A minibinder against an actinomycete SCP2 domain-containing protein

The target was an SCP2 domain-containing protein from Actinomycetes, possibly one domain of it: MKPYFNDASEVYQYLGGVFHVADAHPDVGPRLRASGLTFRIDYSRPAAILTVRMRPEGIEVIEGATDVRPDVRLAMSADNGDRFWRGEYNAAVGLATGEVRARGPVSKLLSLLPLAKPVFPIYQEMIAAKDRKAGP

The starting binder had this sequence: NAAKELKRLIRGFLKNLRWFKGQFRMFFRESKEKLKSGEMSIEEFIEELRALIEAFRQFLREFRKKLKRFFKKVKNGELKD

Here is the predicted structure of the unmutated complex.
Amino acid sequence: MKPYFNDASEVYQYLGGVFHVADAHPDVGPRLRASGLTFRIDYSRPAAILTVRMRPEGIEVIEGATDVRPDVRLAMSADNGDRFWRGEYNAAVGLATGEVRARGPVSKLLSLLPLAKPVFPIYQEMIAAKDRKAGP
Amino acid sequence: NAAKELKRLIRGFLKNLRWFKGQFRMFFRESKEKLKSGEMSIEEFIEELRALIEAFRQFLREFRKKLKRFFKKVKNGELKD
């Protein structure tokens, strides 16, 4: 099955970019920033590394290799990252089945997942724009 | 065969069970310190614990589904002993 994203640049644009949307969201942003969580995702197919730092002053998204130490490190396919932000993937089930692998404590990350729901329709608009640019 | 497939299911279950045990151990250890210092509220503790418990319940449900499918295959003669 072909990966939805063509390269790491697309992963950063959409799966990284969605955190800037979340940061700006009036209901979601403040809750994420208050968490203080730093997490890293090692995406596959295509390979891409995303590190997200949730600070009171804003959400920082770091693309690629970094010396920033995450609280938790995740590994998953970029397709599953896309499905999550579409609202089509249960990350807790992904952890339970091994489709998402995790190192470090996941309890805080798991508690933040429901906050993503208001962002799902916005992400869906973002990827619809990608699909329109690919075709006539 | 059936025996080989069952071994695979049990090994996977035990591996993930150990992982969850580690997650609960880390959670309680870290939360104890954070609750003492005031860094974590009781509500935050409950939210995180609930999320971890729900993930564990999902893990048990998924394993139960796998086990049910395995025994259905054995009953239907779809796997060799």

All structures and outcomes here were computed rather than measured, so every statement about binding is a prediction from a modeled interface.

The first variant carried Gly12Phe, at a site in the binder's first helix that made no steady contact with the target. The predicted effect on binding was a wash, and the starting design remained the parent, the best design so far. The new ring lay against the target's Thr97, but that contact alone evidently added little.

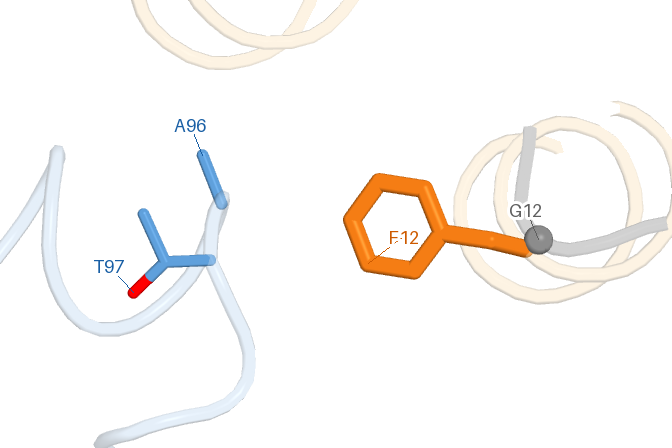
Gly12Phe near the target's Ala96 and Thr97, with the old residue in gray, the new one in orange and target residues in blue. The close-ups each come from a single predicted structure, whose polar contacts are dashed; the discussion ignores those that don't recur across predictions.

Phe27Trp enlarged a first-helix ring that rested on the target's Ser107. Predicted binding trailed the parent's by a wide margin. Tryptophan touched the same serine and found no new partner. The contacts did not explain the loss, though the larger indole may have fitted poorly in a space suited to phenylalanine.

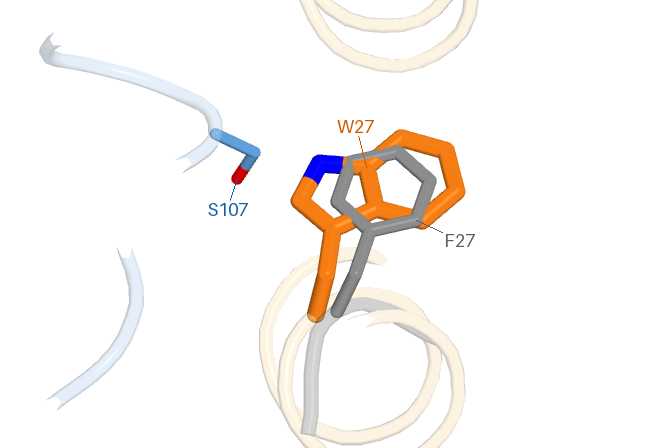
Phe27Trp beside the target's Ser107.

Glu47Ile replaced a second-helix glutamate that only grazed the target's Ser111. In this binder, the swap left modeled binding about the same and was not kept. Isoleucine brushed the serine just as lightly, suggesting a rim position where neither charge nor hydrophobicity mattered much.

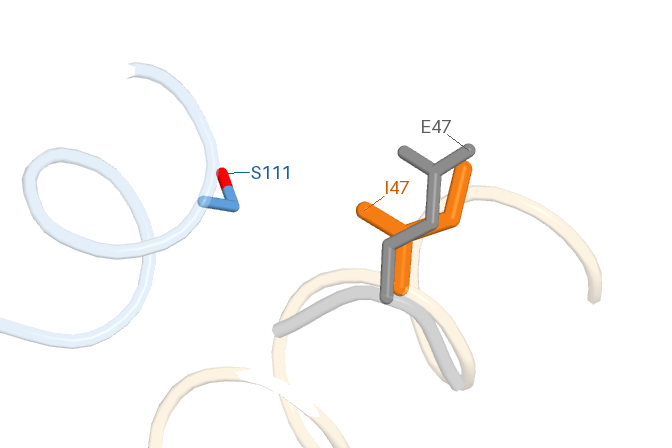
Glu47Ile beside the target's Ser111.

Glu30Asp shortened a first-helix acid at the edge of the target's Pro105. Against the parent, its predicted binding was judged equivalent, and the parent stood. Aspartate made no steady target contact, and the binder's Lys34 no longer sat close to the like-charged Lys108 of the target. Both differences were apparently minor, or they offset each other.

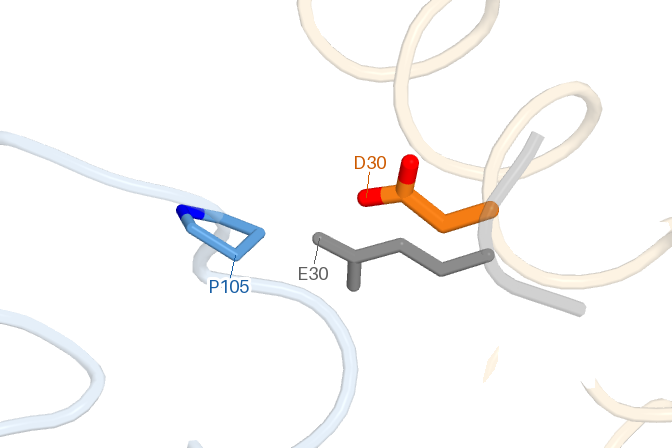
Glu30Asp near the target's Pro105.

Glu62Arg reversed the charge of a second-helix residue that lay against the target's Val93. The direction of predicted binding was downward. Arginine kept Val93 and reached the target's Thr97, while the binder's Phe20 met the target's Ala96. More contact had not helped, so glutamate's charge or shape may have suited the site better.

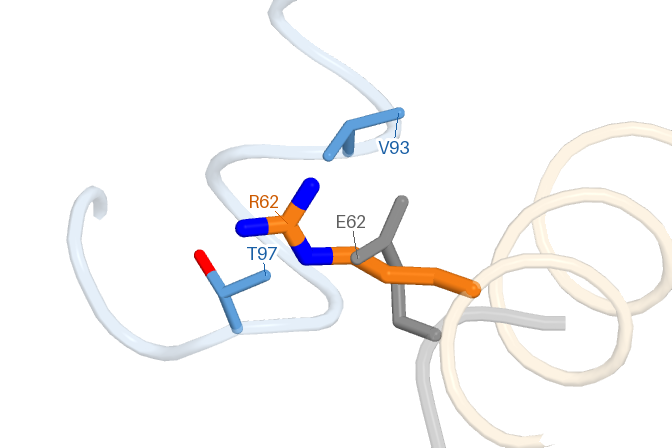
Glu62Arg with the target's Val93 and Thr97.

Ala51Leu added bulk where the second helix met the target's Leu110 and Ser111. The calculation pointed to a large impairment. Leucine kept both partners, the binder's Glu30 settled against the target's Pro105, and the binder's Lys34 moved away from the target's Lys108. A methyl group probably already filled this spot, so that leucine disturbed the seating of the helices.

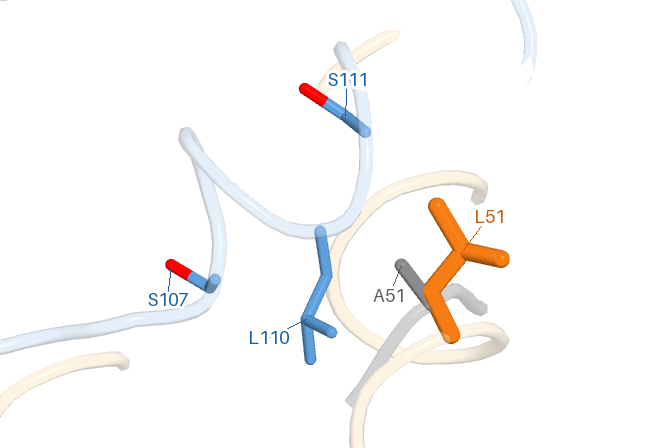
Ala51Leu with the target's Ser107, Leu110 and Ser111.

Gln23Ile, Met26Tyr and Glu48Gln came together. In the first helix, Gln23 had hydrogen-bonded to the backbone of the target's Gly104 and Val106 while lying against Pro105 and Val106, and Met26 had rested on that proline. In the second, Glu48 had hydrogen-bonded to the target's Ser107 and leaned on it and Lys108. Expected binding fell far behind the parent's, and the model could not place the variant reliably. An isoleucine side chain cannot form hydrogen bonds, and glutamine lacks the charge to complement a lysine, but no single swap could be blamed.

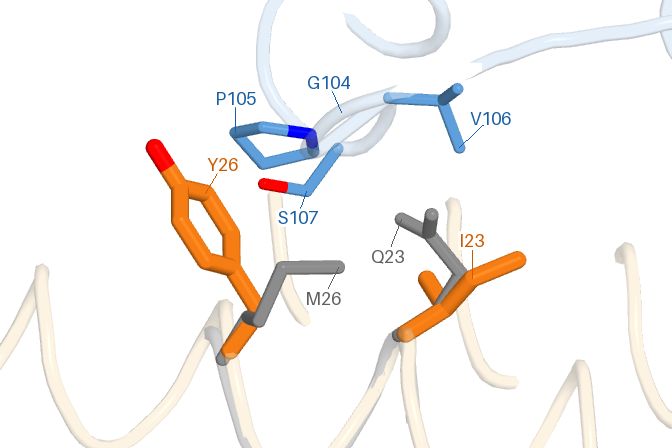
Gln23Ile and Met26Tyr laid onto the parent's pose, with the target's Gly104, Pro105, Val106 and Ser107.

The next variant combined Gly12Phe, Asn16Lys and Leu35Ile, all in the first helix. Asn16 had skimmed the target's Ala96, while Gly12 and Leu35 had no steady target partners. Together the swaps boosted predicted binding, and this variant became the parent. Phe12 lay against the target's Thr97, Lys16 hydrogen-bonded to the backbone of the target's Leu95, and Ile35 made no steady contact. A long lysine can deliver its amine to a carbonyl beyond asparagine's reach. Since Gly12Phe alone had been neutral, that bond was a plausible source of the gain, although Asn16Lys was never tried by itself.

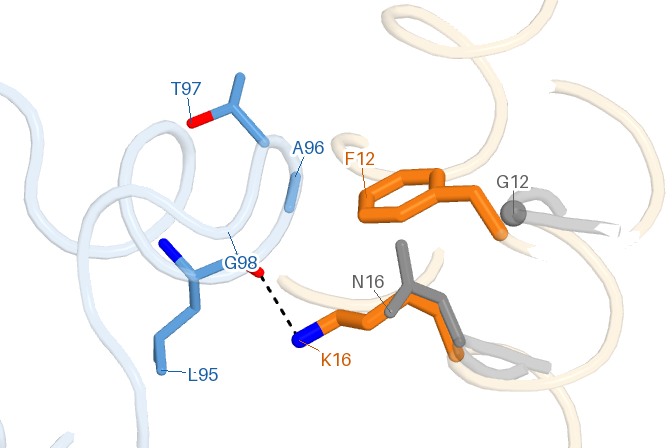
Asn16Lys and Gly12Phe with the target's Leu95, Ala96, Thr97 and Gly98.

Phe12Met, Lys16Met and Gln58Met replaced the ring on the target's Thr97, the lysine bonded to its Leu95, and a second-helix glutamine resting on its Val93. Compared with the parent, modeled binding was judged worse. Met12 had no steady partner, Met16 merely brushed Leu95, and Met58 only grazed the target's Ala92, Val93 and Ala96. Flexible side chains had apparently traded defined contacts for loose ones, though their separate shares were unknown.

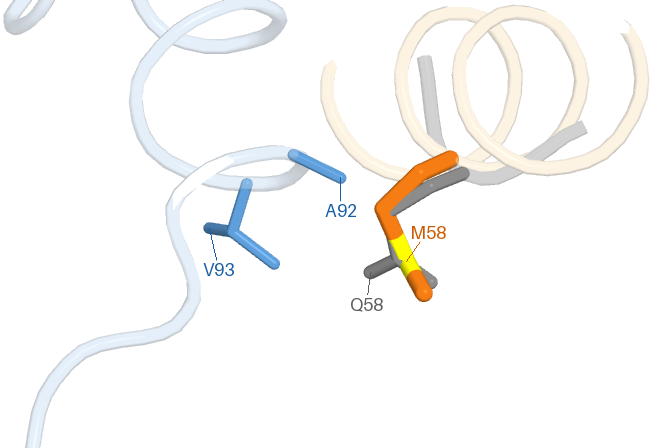
Gln58Met with the target's Ala92 and Val93.

Glu62Met removed the charge from a residue that, in this parent, touched the target's Val93 and Ala96. Predicted binding moved downward. Methionine lay against Ala96 and Thr97 instead, and the binder's Phe12 lost its hold on that threonine. The hydrophobic chain may have competed with the ring while leaving Val93 less covered.

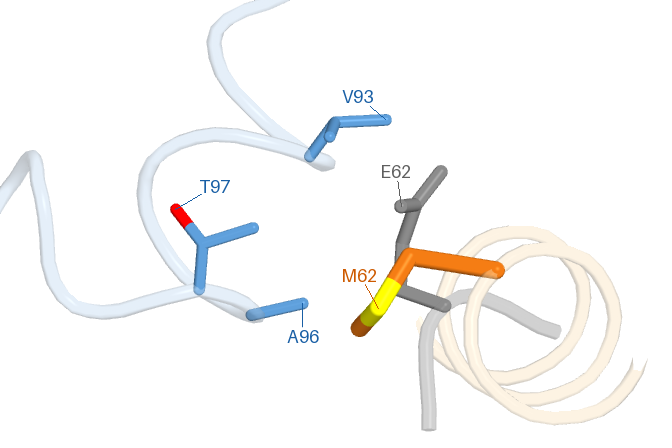
Glu62Met with the target's Val93, Ala96 and Thr97.

Glu62Ala cut the same side chain back from the target's Val93 and Ala96. The computed result was a probable impairment. Alanine gave up both contacts and only skimmed the target's Thr97. With positive, hydrophobic and small replacements all disfavored, glutamate's combination of reach and negative charge seemed to matter, although no salt bridge to the target was seen.

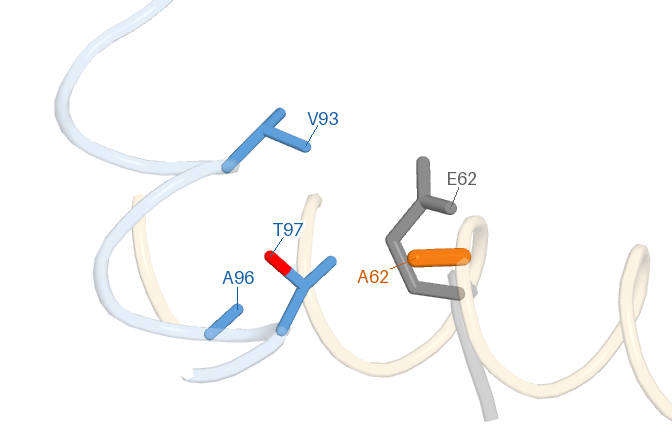
Glu62Ala with the target's Val93, Ala96 and Thr97.

Glu30Gln, Ala51Val and Leu52Ile were made together. Glu30 had brushed the target's Pro105, Ala51 had sat against its Leu110 and Ser111, and neighboring Leu52 had lightly touched its Val106, Ser107 and Leu110. Predicted binding fell well short of the parent's. Gln30 now rested on Pro105, Val51 kept alanine's partners and Ile52 pressed on Ser107, while the binder's Phe12 lost the target's Thr97. Crowding at position 51 would agree with the leucine result, but adjacent beta-branched residues could also have strained the helix.

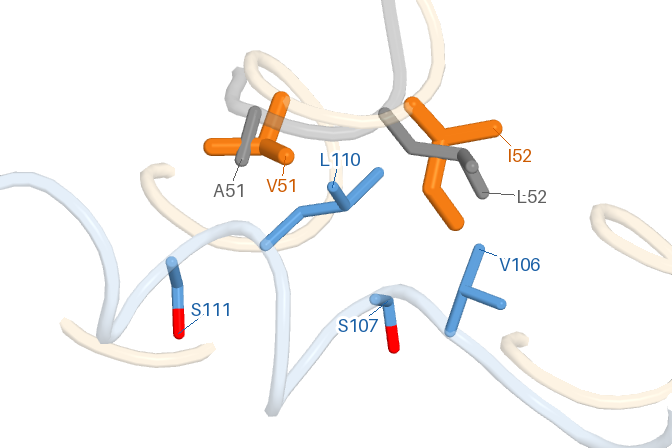
Ala51Val and Leu52Ile with the target's Val106, Ser107, Leu110 and Ser111.

Phe12Tyr, Lys16Met and Glu48Ser altered the ring on the target's Thr97, the backbone bond to its Leu95, and the acid engaging its Ser107 and Lys108. The combination sharply reduced expected binding, and no dependable placement on the target emerged. Methionine lacks lysine's amine, and serine lacks glutamate's reach and charge, so polar anchors on both helices may have gone at once. The swaps could not be weighed separately.

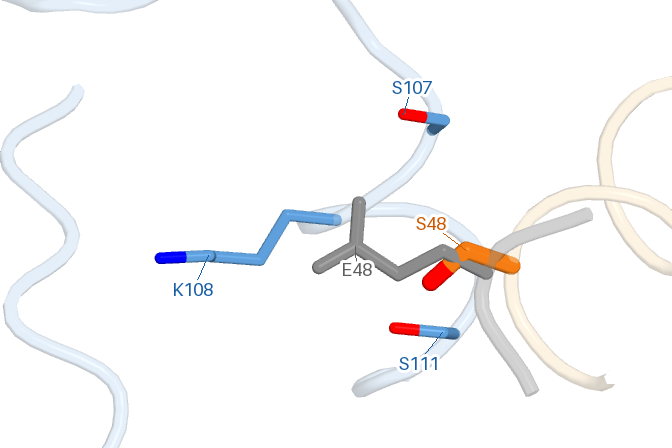
Glu48Ser with the target's Ser107, Lys108 and Ser111.

Lys16Phe put a ring in place of the amine bonded to the backbone of the target's Leu95. Set against the parent, its modeled binding was judged weaker. Phenylalanine only brushed the target's Leu95, Ala96 and Gly98, and the binder's Gln58 lost contact with the target's Val93. This single swap supported the inference that position 16 benefited more from a hydrogen-bond donor than from hydrophobic bulk.

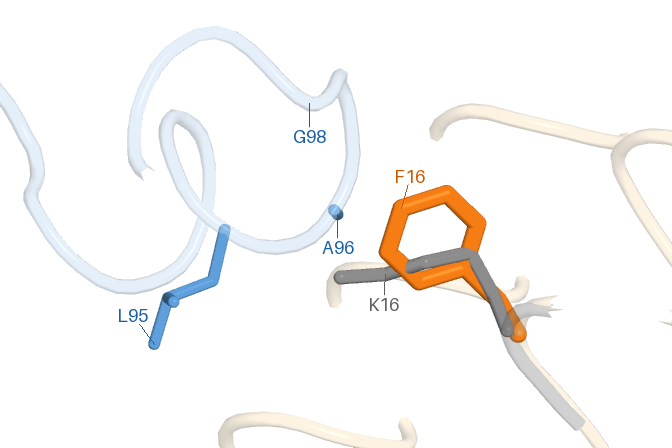
Lys16Phe with the target's Leu95, Ala96 and Gly98.

Arg57Lys changed a second-helix residue with no steady target contact. Predicted binding showed no real movement either way, and the parent was retained. Lysine kept the positive charge and likewise found no target partner, which probably left the interface undisturbed.

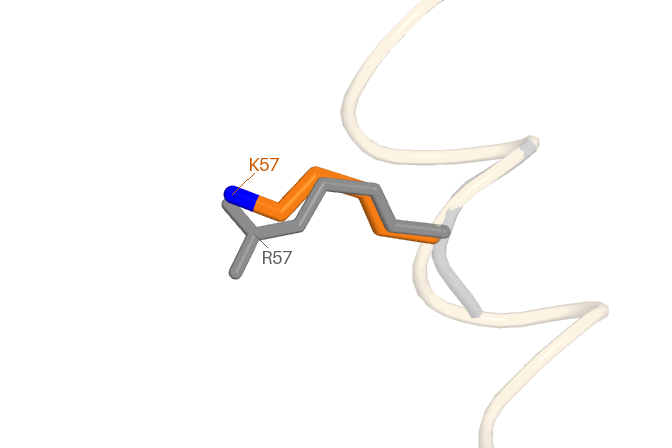
Arg57Lys, with no target residue close enough to be drawn.

Gln58Val exchanged the polar side chain resting on the target's Val93 for a compact hydrophobic one. The prediction was an improvement, and the swap was kept. Valine lay against both Ala92 and Val93 of the target. Its short, branched shape probably matched this nonpolar helical patch better than glutamine, or than the longer methionine that had touched it only loosely in a combined variant.

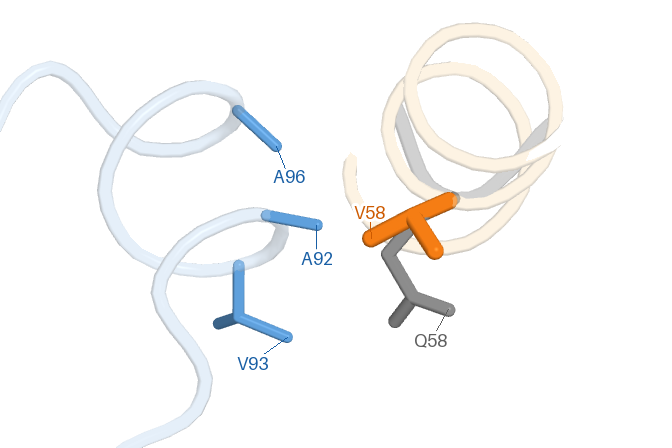
Gln58Val with the target's Ala92, Val93 and Ala96.

That variant was the best overall, carrying Gly12Phe, Asn16Lys, Leu35Ile and Gln58Val. Its interface was modeled with confidence, and its predicted binding was far better than that of the starting design.

Its sequence was: NAAKELKRLIRFFLKKLRWFKGQFRMFFRESKEKIKSGEMSIEEFIEELRALIEAFRVFLREFRKKLKRFFKKVKNGELKD

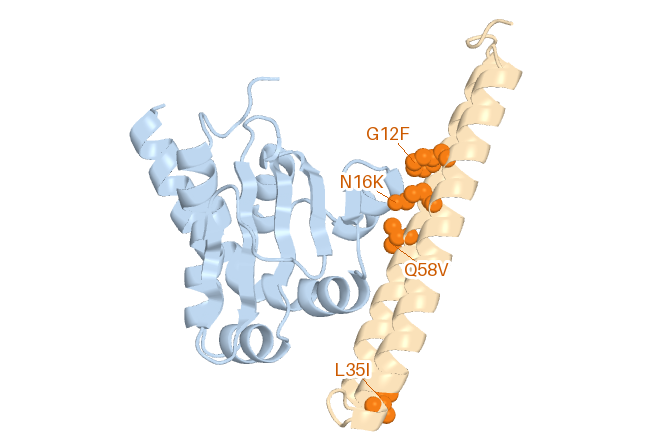
The final complex, with the target in pale blue, the binder in pale orange and the side chains that differ from the start as orange spheres.

Along the target's helix from Ala92 to Thr97, the predictions favored a compact hydrophobe at binder position 58, glutamate at 62 and a long hydrogen-bond donor, lysine, at 16. The binder's Phe59 covered the target's Ala96, and its Phe12 covered Thr97, though that ring brought no gain alone. Along the target's stretch from Ala102 to Ser111, the favored design retained backbone hydrogen bonds from the binder's Trp19 and Gln23, Met26 against the target's Pro105, and Glu48 bonded to the target's Ser107 and the Lys108 backbone. These residues were changed only in groups or not at all, so their individual worth remained uncertain.

The predictions also favored keeping phenylalanine at binder position 27 and alanine at 51, where larger side chains fared far worse, while positions 30, 47 and 57 tolerated the single swaps tried. They argued against adding bulk at snug sites, replacing Glu62, and trading hydrogen-bonding side chains for hydrophobic ones where the target offered its backbone.